# Designing a minibinder against an ArsR family regulator

A histidine in a short loop between two helices marks this site on the target, a DNA-binding transcriptional regulator of the ArsR family from Actinomycetes.

Target: MPSLPQDEVLAVTTPAQFKAMAHPLRQRLLFALGQTPATISQLAGSLSVAKGSVAHHLKVLREAGMVRIGETRQVRGGTEQYYQRAARRFEVPDGLAGPTTALLHAVAEEVVGSPDPMLTVRHLRLTAEQAAEFRGRLQGLVDSLSDAGDGETGYGVLVTMYESG

Starting binder, 89 residues: DFQLYIALKKLFIAVENLAKEEGDPDSAYAGVDAFIEEEDGKYVLVIEFFKNLSKKFQKKVIKLAKKILKENGLEDVKLVVEVEEEESQ

Co-folded model of the target and the binder:
Amino acid sequence: MPSLPQDEVLAVTTPAQFKAMAHPLRQRLLFALGQTPATISQLAGSLSVAKGSVAHHLKVLREAGMVRIGETRQVRGGTEQYYQRAARRFEVPDGLAGPTTALLHAVAEEVVGSPDPMLTVRHLRLTAEQAAEFRGRLQGLVDSLSDAGDGETGYGVLVTMYESG
Amino acid sequence: DFQLYIALKKLFIAVENLAKEEGDPDSAYAGVDAFIEEEDGKYVLVIEFFKNLSKKFQKKVIKLAKKILKENGLEDVKLVVEVEEEESQ
Repeated sequence: MPSLPQDEVLAVTTPAQFKAMAHPLRQRLLFALGQTPATISQLAGSLSVAKGSVAHHLKVLREAGMVRIGETRQVRGGTEQYYQRAARRFEVPDGLAGPTTALLHAVAEEVVGSPDPMLTVRHLRLTAEQAAEFRGRLQGLVDSLSDAGDGETGYGVLVTMYESG
Repeated sequence: DFQLYIALKKLFIAVENLAKEEGDPDSAYAGVDAFIEEEDGKYVLVIEFFKNLSKKFQKKVIKLAKKILKENGLEDVKLVVEVEEEESQ
């Protein structure tokens, strides 16, 4: 798989970055590119949209600095370009965690397609102090993970904690 | 700021649903973009049609955008429509 070095985390702070993340197709593109670099043709096929639409949305993401062109290959009739995410994780400010519905839908599809996912759902009654402490521990665990590099098995990790009412 | 991005998210979800309801074989929502700009101290919602989408669908998206702005207290936001390149119409 072709890939280039990329940042571990990119903070989403500019208006262009926020606009780029608002469209559900762009969220799906970022999610798909998190698995592996891909060409416009591959992305169009996997997302069932026209290549011209994928090209437009990749241009918006690229101009926002969220994707870039990685490896290229010479093929009959021209050059095949592989796109990749600019970072392994995008960090979004609290309260602007973006259009989470499309992200959660994409994650759900990936989990269902996975052969043996670890999935635990709990509803707990916690004091405010207990909730704050546990949230910190969860965040610390996720932040302690380091990518093992190209050639290793890819894993998706989703952690969420929310007030359920 | 967050109110505007929430409205934009609602718009994209609604456009996707509209396209599905109308039997979208080419994923028409993928040919619609939108963003918020500021002009002369006022916010502007720009809707961009860059795929060859029907005028009927475009009008429905515009109507939907106006409804979402009103429902979210954003009646002072001006709506501007842009049609990209002739191949995209």

All structures and changes in binding here come from computation, not experiment. Each candidate makes substitutions in the incumbent, the best binder so far, and is compared with it.

## F12I

Binder F12, in helix 1, rests against target A22, H23 and P24. Is predicted binding weaker or stronger with F12I?

Result: Weaker. No reliable pose emerges. Branched isoleucine probably cannot cover this patch as a flat ring does.

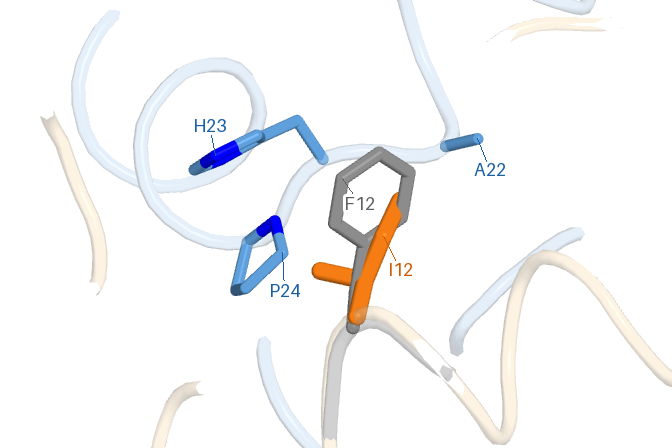
F12I overlaid on the earlier pose, with the old side chain gray, the new one orange and target A22, H23 and P24 blue. In every panel, a dashed line is a polar contact in that particular model; a bond that most other predictions lack is treated as absent in the text.

## F12Y

Does tyrosine in place of F12, on that same patch, leave predicted binding better or worse?

Result: Worse. Tyrosine keeps all three partners, so the contacts offer no explanation. Its hydroxyl may be costly to bury.

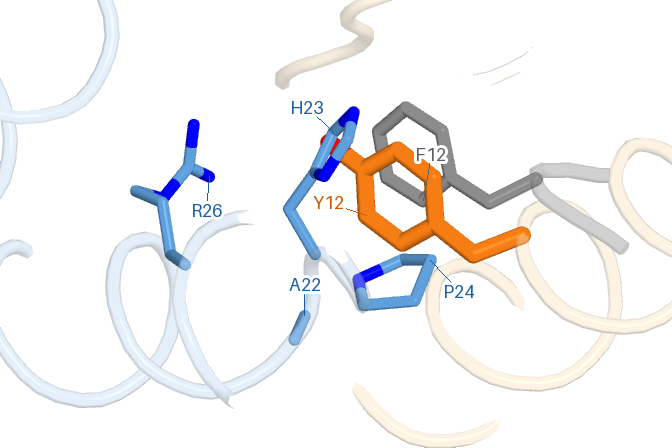
F12Y with target A22, H23, P24 and R26.

## E16I/E48L

Binder E16 (helix 1) grazes target P24, and binder E48 (strand 2) grazes target H56. Does E16I/E48L reduce predicted affinity?

Result: Yes, sharply, and no dependable pose remains. Such light contacts do not explain the drop, and neither substitution is tested alone.

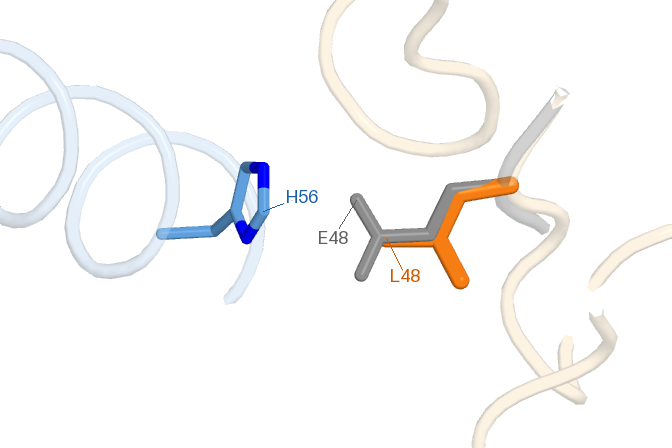
E48L overlaid on the earlier pose beside target H56.

## S27Q

Binder loop residue S27 only brushes target S48. Is S27Q predicted to improve on the incumbent?

Result: Yes, and it becomes the incumbent. Glutamine packs against target V49, probably thanks to its longer reach. Elsewhere, binder F2 gains target F18 and P93, and binder Y5 gains target K19, while binder Y29 loses target P24.

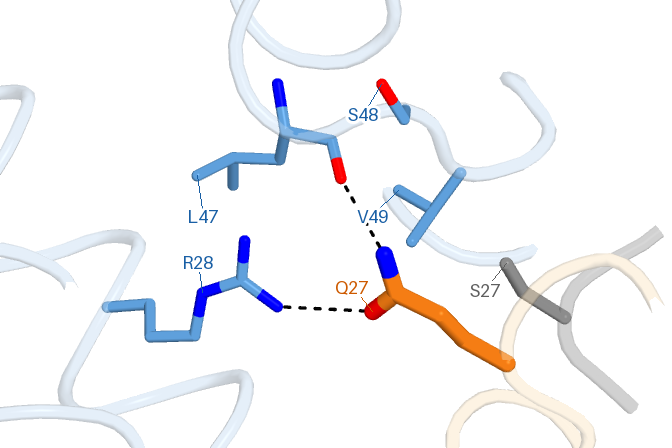
S27Q with target R28, L47, S48 and V49.

## L8I/A30G

Binder L8 (helix 1) touches target A22, and the backbone of binder loop residue A30 hydrogen-bonds to target H57. Is modelled binding weaker or stronger with L8I/A30G?

Result: Neither, so the incumbent stays. Isoleucine still meets target A22, and glycine keeps the backbone bond while adding one to target S53. Such bonds need no side chain, which may explain the tolerance.

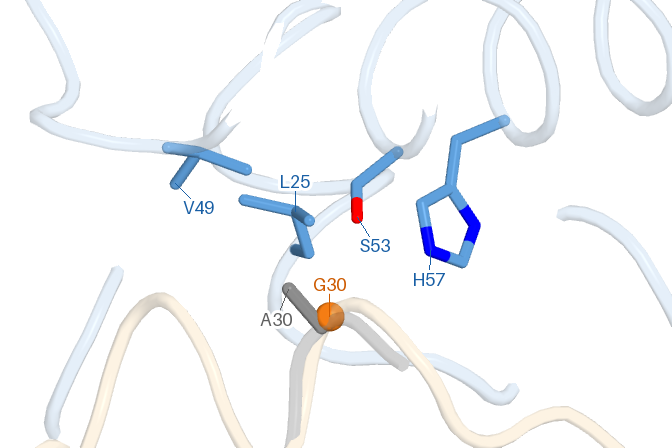
A30G with target L25, V49, S53 and H57.

## Y29L/A30E/D33N

Binder loop residue Y29 lies against target H23 and L25 and hydrogen-bonds to R28. Binder A30 bonds to target H57, while binder D33 (strand 1) makes a salt bridge with target R26 and a hydrogen bond with H56. Does Y29L/A30E/D33N leave predicted binding better or worse?

Result: Much worse, with no trustworthy pose. Leucine cannot donate tyrosine's hydrogen bond, asparagine cannot form a salt bridge, and glutamate may crowd the loop. Any of these could be responsible.

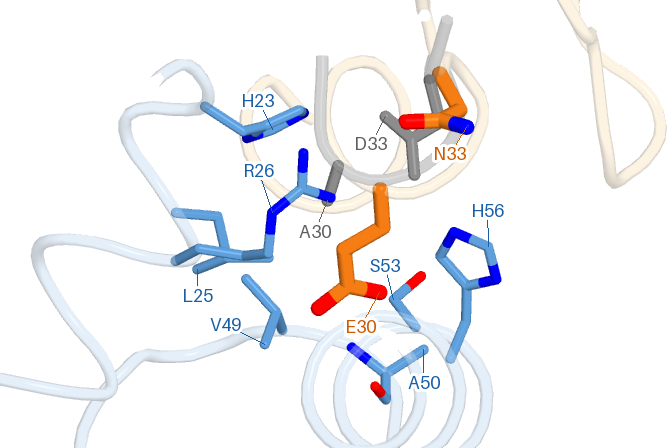
D33N and A30E overlaid on the earlier pose near target H23, R26, V49, S53 and H56.

## E16L/V32H/D33Q

Binder E16 skims target P24 and A102, the backbone of binder V32 (strand 1) bonds to target H23, and binder D33 pairs with target R26 and H56. Does E16L/V32H/D33Q reduce predicted affinity?

Result: Yes, greatly, and the pose is uncertain. Losing the charge at binder position 33 is again a suspect, though the other substitutions may contribute.

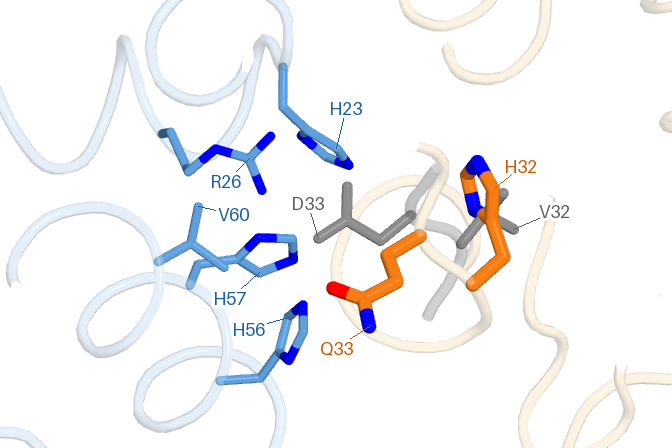
D33Q and V32H overlaid on the earlier pose near target H23, R26, H56, H57 and V60.

## F2L/F35D

Binder F2 (helix 1) contacts target F18, P93 and L96, and binder F35 (strand 1) leans on target K19. Is F2L/F35D a predicted improvement?

Result: Yes, and both substitutions carry forward. Leucine keeps the same partners, aspartate adds a salt bridge to target K19, and binder Y29 regains target P24. The charge pairing is a plausible cause, but it is not isolated.

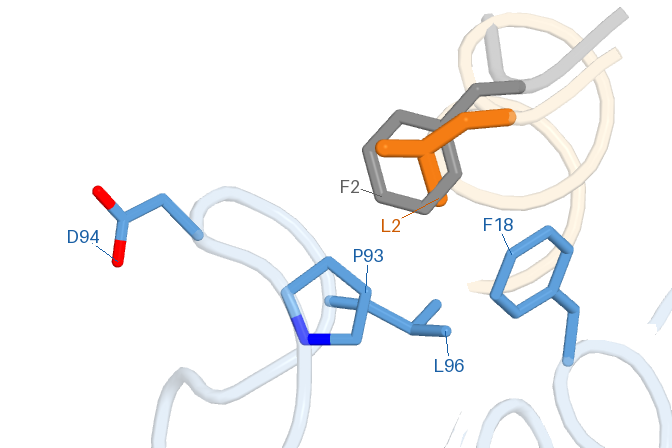
F2L with target F18, P93, D94 and L96.

## E16Y

Binder E16 now sits lightly against target P24, T100 and A102. Is predicted binding weaker or stronger with E16Y?

Result: Neither, and the incumbent stands. Tyrosine packs against target T101 and A102, and binder Q27 bonds to target S53. These gains may merely offset the loss of glutamate.

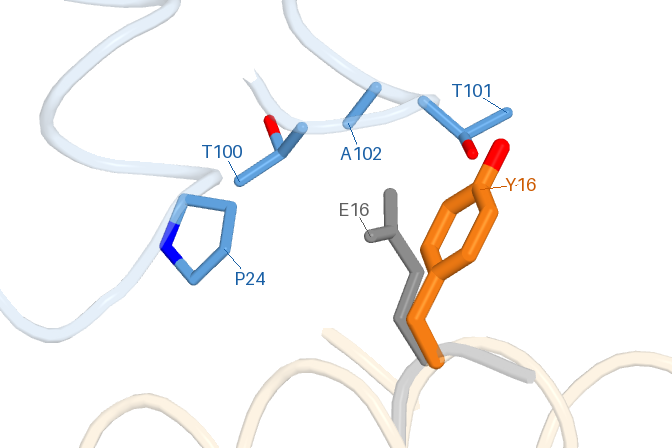
E16Y with target P24, T100, T101 and A102.

## G31S/V32S/L53V

Binder loop residues G31 and L53 have no lasting target contact, while binder V32 bonds to target H23 through its backbone. Does G31S/V32S/L53V leave computed binding better or worse?

Result: Neither, so it is set aside. Binder S31 adds a hydrogen bond to target S53, binder V53 still lacks a partner, and binder F12 loses target A22. Binder S32 retains the backbone bond, suggesting that valine is dispensable.

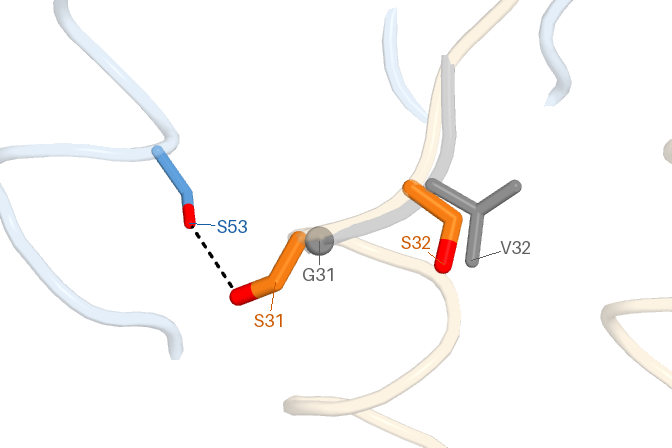
V32S and G31S with target S53.

## D33E

Binder D33 engages target R26 and H56. Does D33E reduce predicted affinity?

Result: No, it seems steady, and the incumbent remains. Glutamate preserves the salt bridge and hydrogen bond and also packs against target H56. Charge appears to matter more than length here.

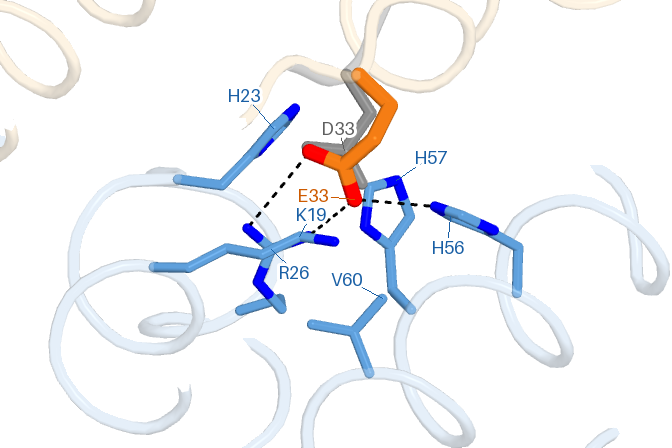
D33E with target K19, H23, R26, H56, H57 and V60.

## K9A/G31S/V32S

Binder K9 (helix 1) packs against target A22 and L96 and hydrogen-bonds to the backbone of L96 and G98. Binder G31 has no regular partner, and binder V32 bonds to target H23. Is K9A/G31S/V32S a predicted improvement?

Result: No, a large step backward. The pose shifts, alanine makes only glancing contacts, and binder S32 loses the bond to target H23. Both serines were tolerated alongside L53V, so the missing lysine is the likeliest cause.

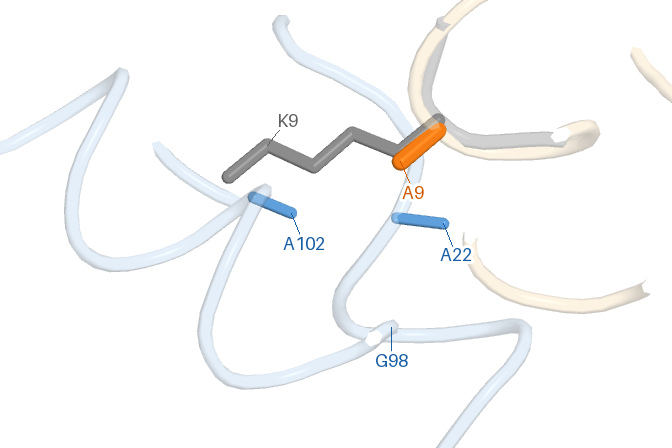
K9A near target A22, G98 and A102, with the old binder overlaid on the new pose.

## I6V/D33E/F50L

Binder I6 (helix 1) touches target G95, binder D33 engages target R26 and H56, and binder loop residue F50 rests on target H56. Is predicted binding weaker or stronger with I6V/D33E/F50L?

Result: Neither, and the incumbent holds. These contacts all survive, and valine adds target L96. Leucine seems an adequate cover for target H56.

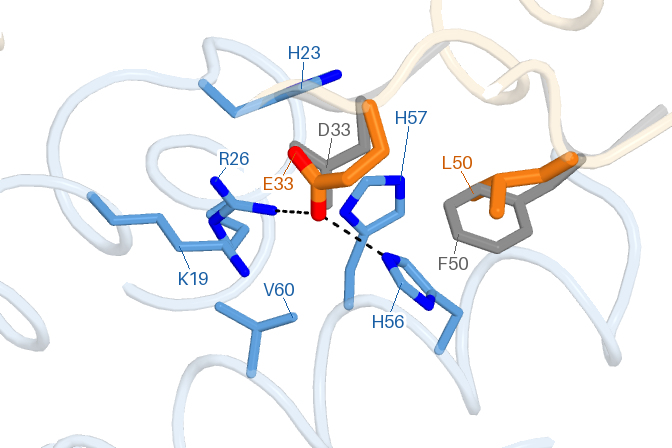
D33E and F50L with target K19, H23, R26, H56, H57 and V60.

## K9E/F50L/K51Y

Binder K9 bonds to the backbone of target L96 and G98, binder F50 rests on target H56, and binder loop residue K51 grazes target S53. Does K9E/F50L/K51Y leave predicted binding better or worse?

Result: Better, and all three carry forward. Glutamate packs against target A22, P99 and T101 and hydrogen-bonds to the backbone of T100, T101 and A102. Binder E16 also gains a salt bridge with target R28.

Binder positions 50 and 51 keep their old contacts, which points to K9E without proving it. Backbone NH groups at the start of a helix generally welcome a carboxylate.

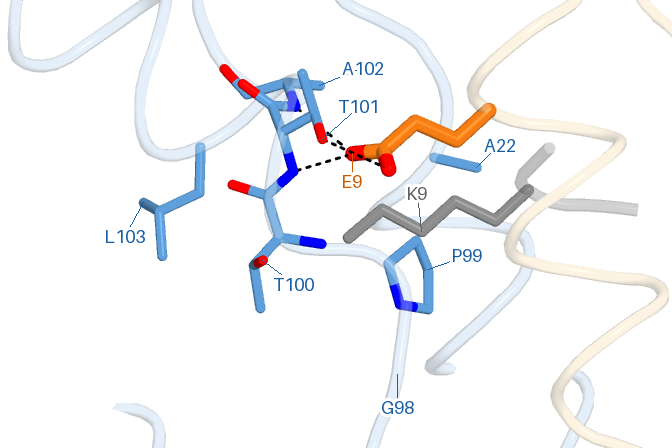
K9E with target A22 and the stretch from G98 to L103.

## E9A/V32S

Binder E9 holds the backbone of target T100 to A102, and binder V32 bonds to target H23. Does E9A/V32S reduce predicted affinity?

Result: Yes, substantially. Serine keeps its backbone bond, while alanine touches target G98 and T101 but makes none of glutamate's hydrogen bonds. Their loss probably drives the decline.

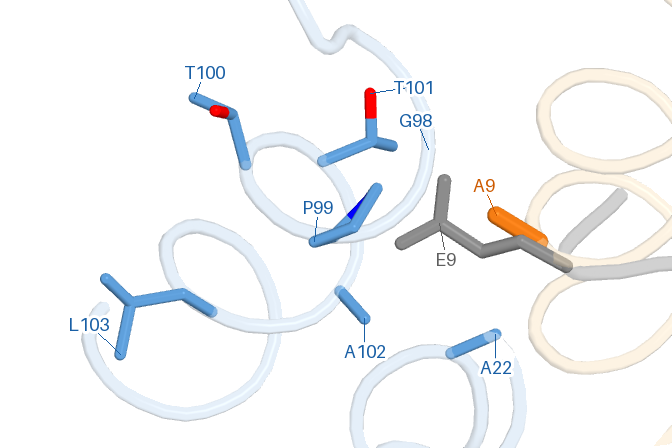
E9A with target A22 and the stretch from G98 to L103.

## What this target wants

The best design combines F2L/K9E/S27Q/F35D/F50L/K51Y. Its predicted binding is far stronger than the starting binder's, and its interface is modelled with confidence.

Final binder: DLQLYIALEKLFIAVENLAKEEGDPDQAYAGVDADIEEEDGKYVLVIEFLYNLSKKFQKKVIKLAKKILKENGLEDVKLVVEVEEEESQ

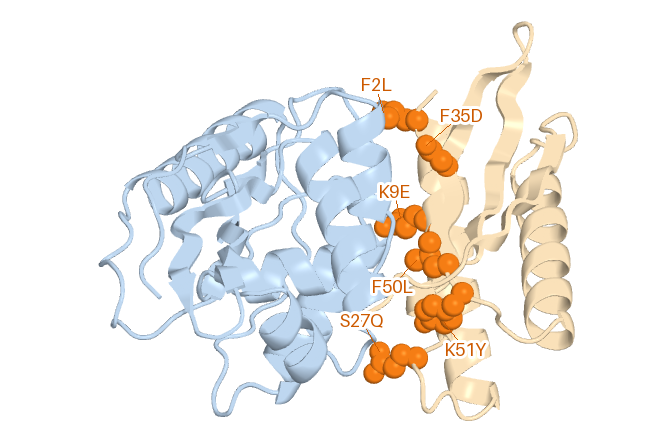
The final complex, with the target pale blue, the binder pale orange and substituted side chains as orange spheres.

On binder helix 1, the predictions favor phenylalanine at 12, covering target A22 to P24, and a long hydrogen-bonding residue at 9, with glutamate in the best design. Binder L2 and Y5 cover target F18.

The favored binder loop has glutamine at 27, reaching target V49, and tyrosine at 29, spanning target H23 to L25 and bonding to R28. Binder positions 30 and 32 bond through their backbones and tolerate glycine and serine, respectively. Acids suit the target's basic residues: aspartate or glutamate at binder 33 for R26, aspartate at 35 for K19, and glutamate at 16 for R28.

The predictions disfavor isoleucine or tyrosine at binder position 12. Alanine at 9, neutral amides at 33 and branched aliphatic residues at 16 also look best avoided, although each appears only in combination with other substitutions.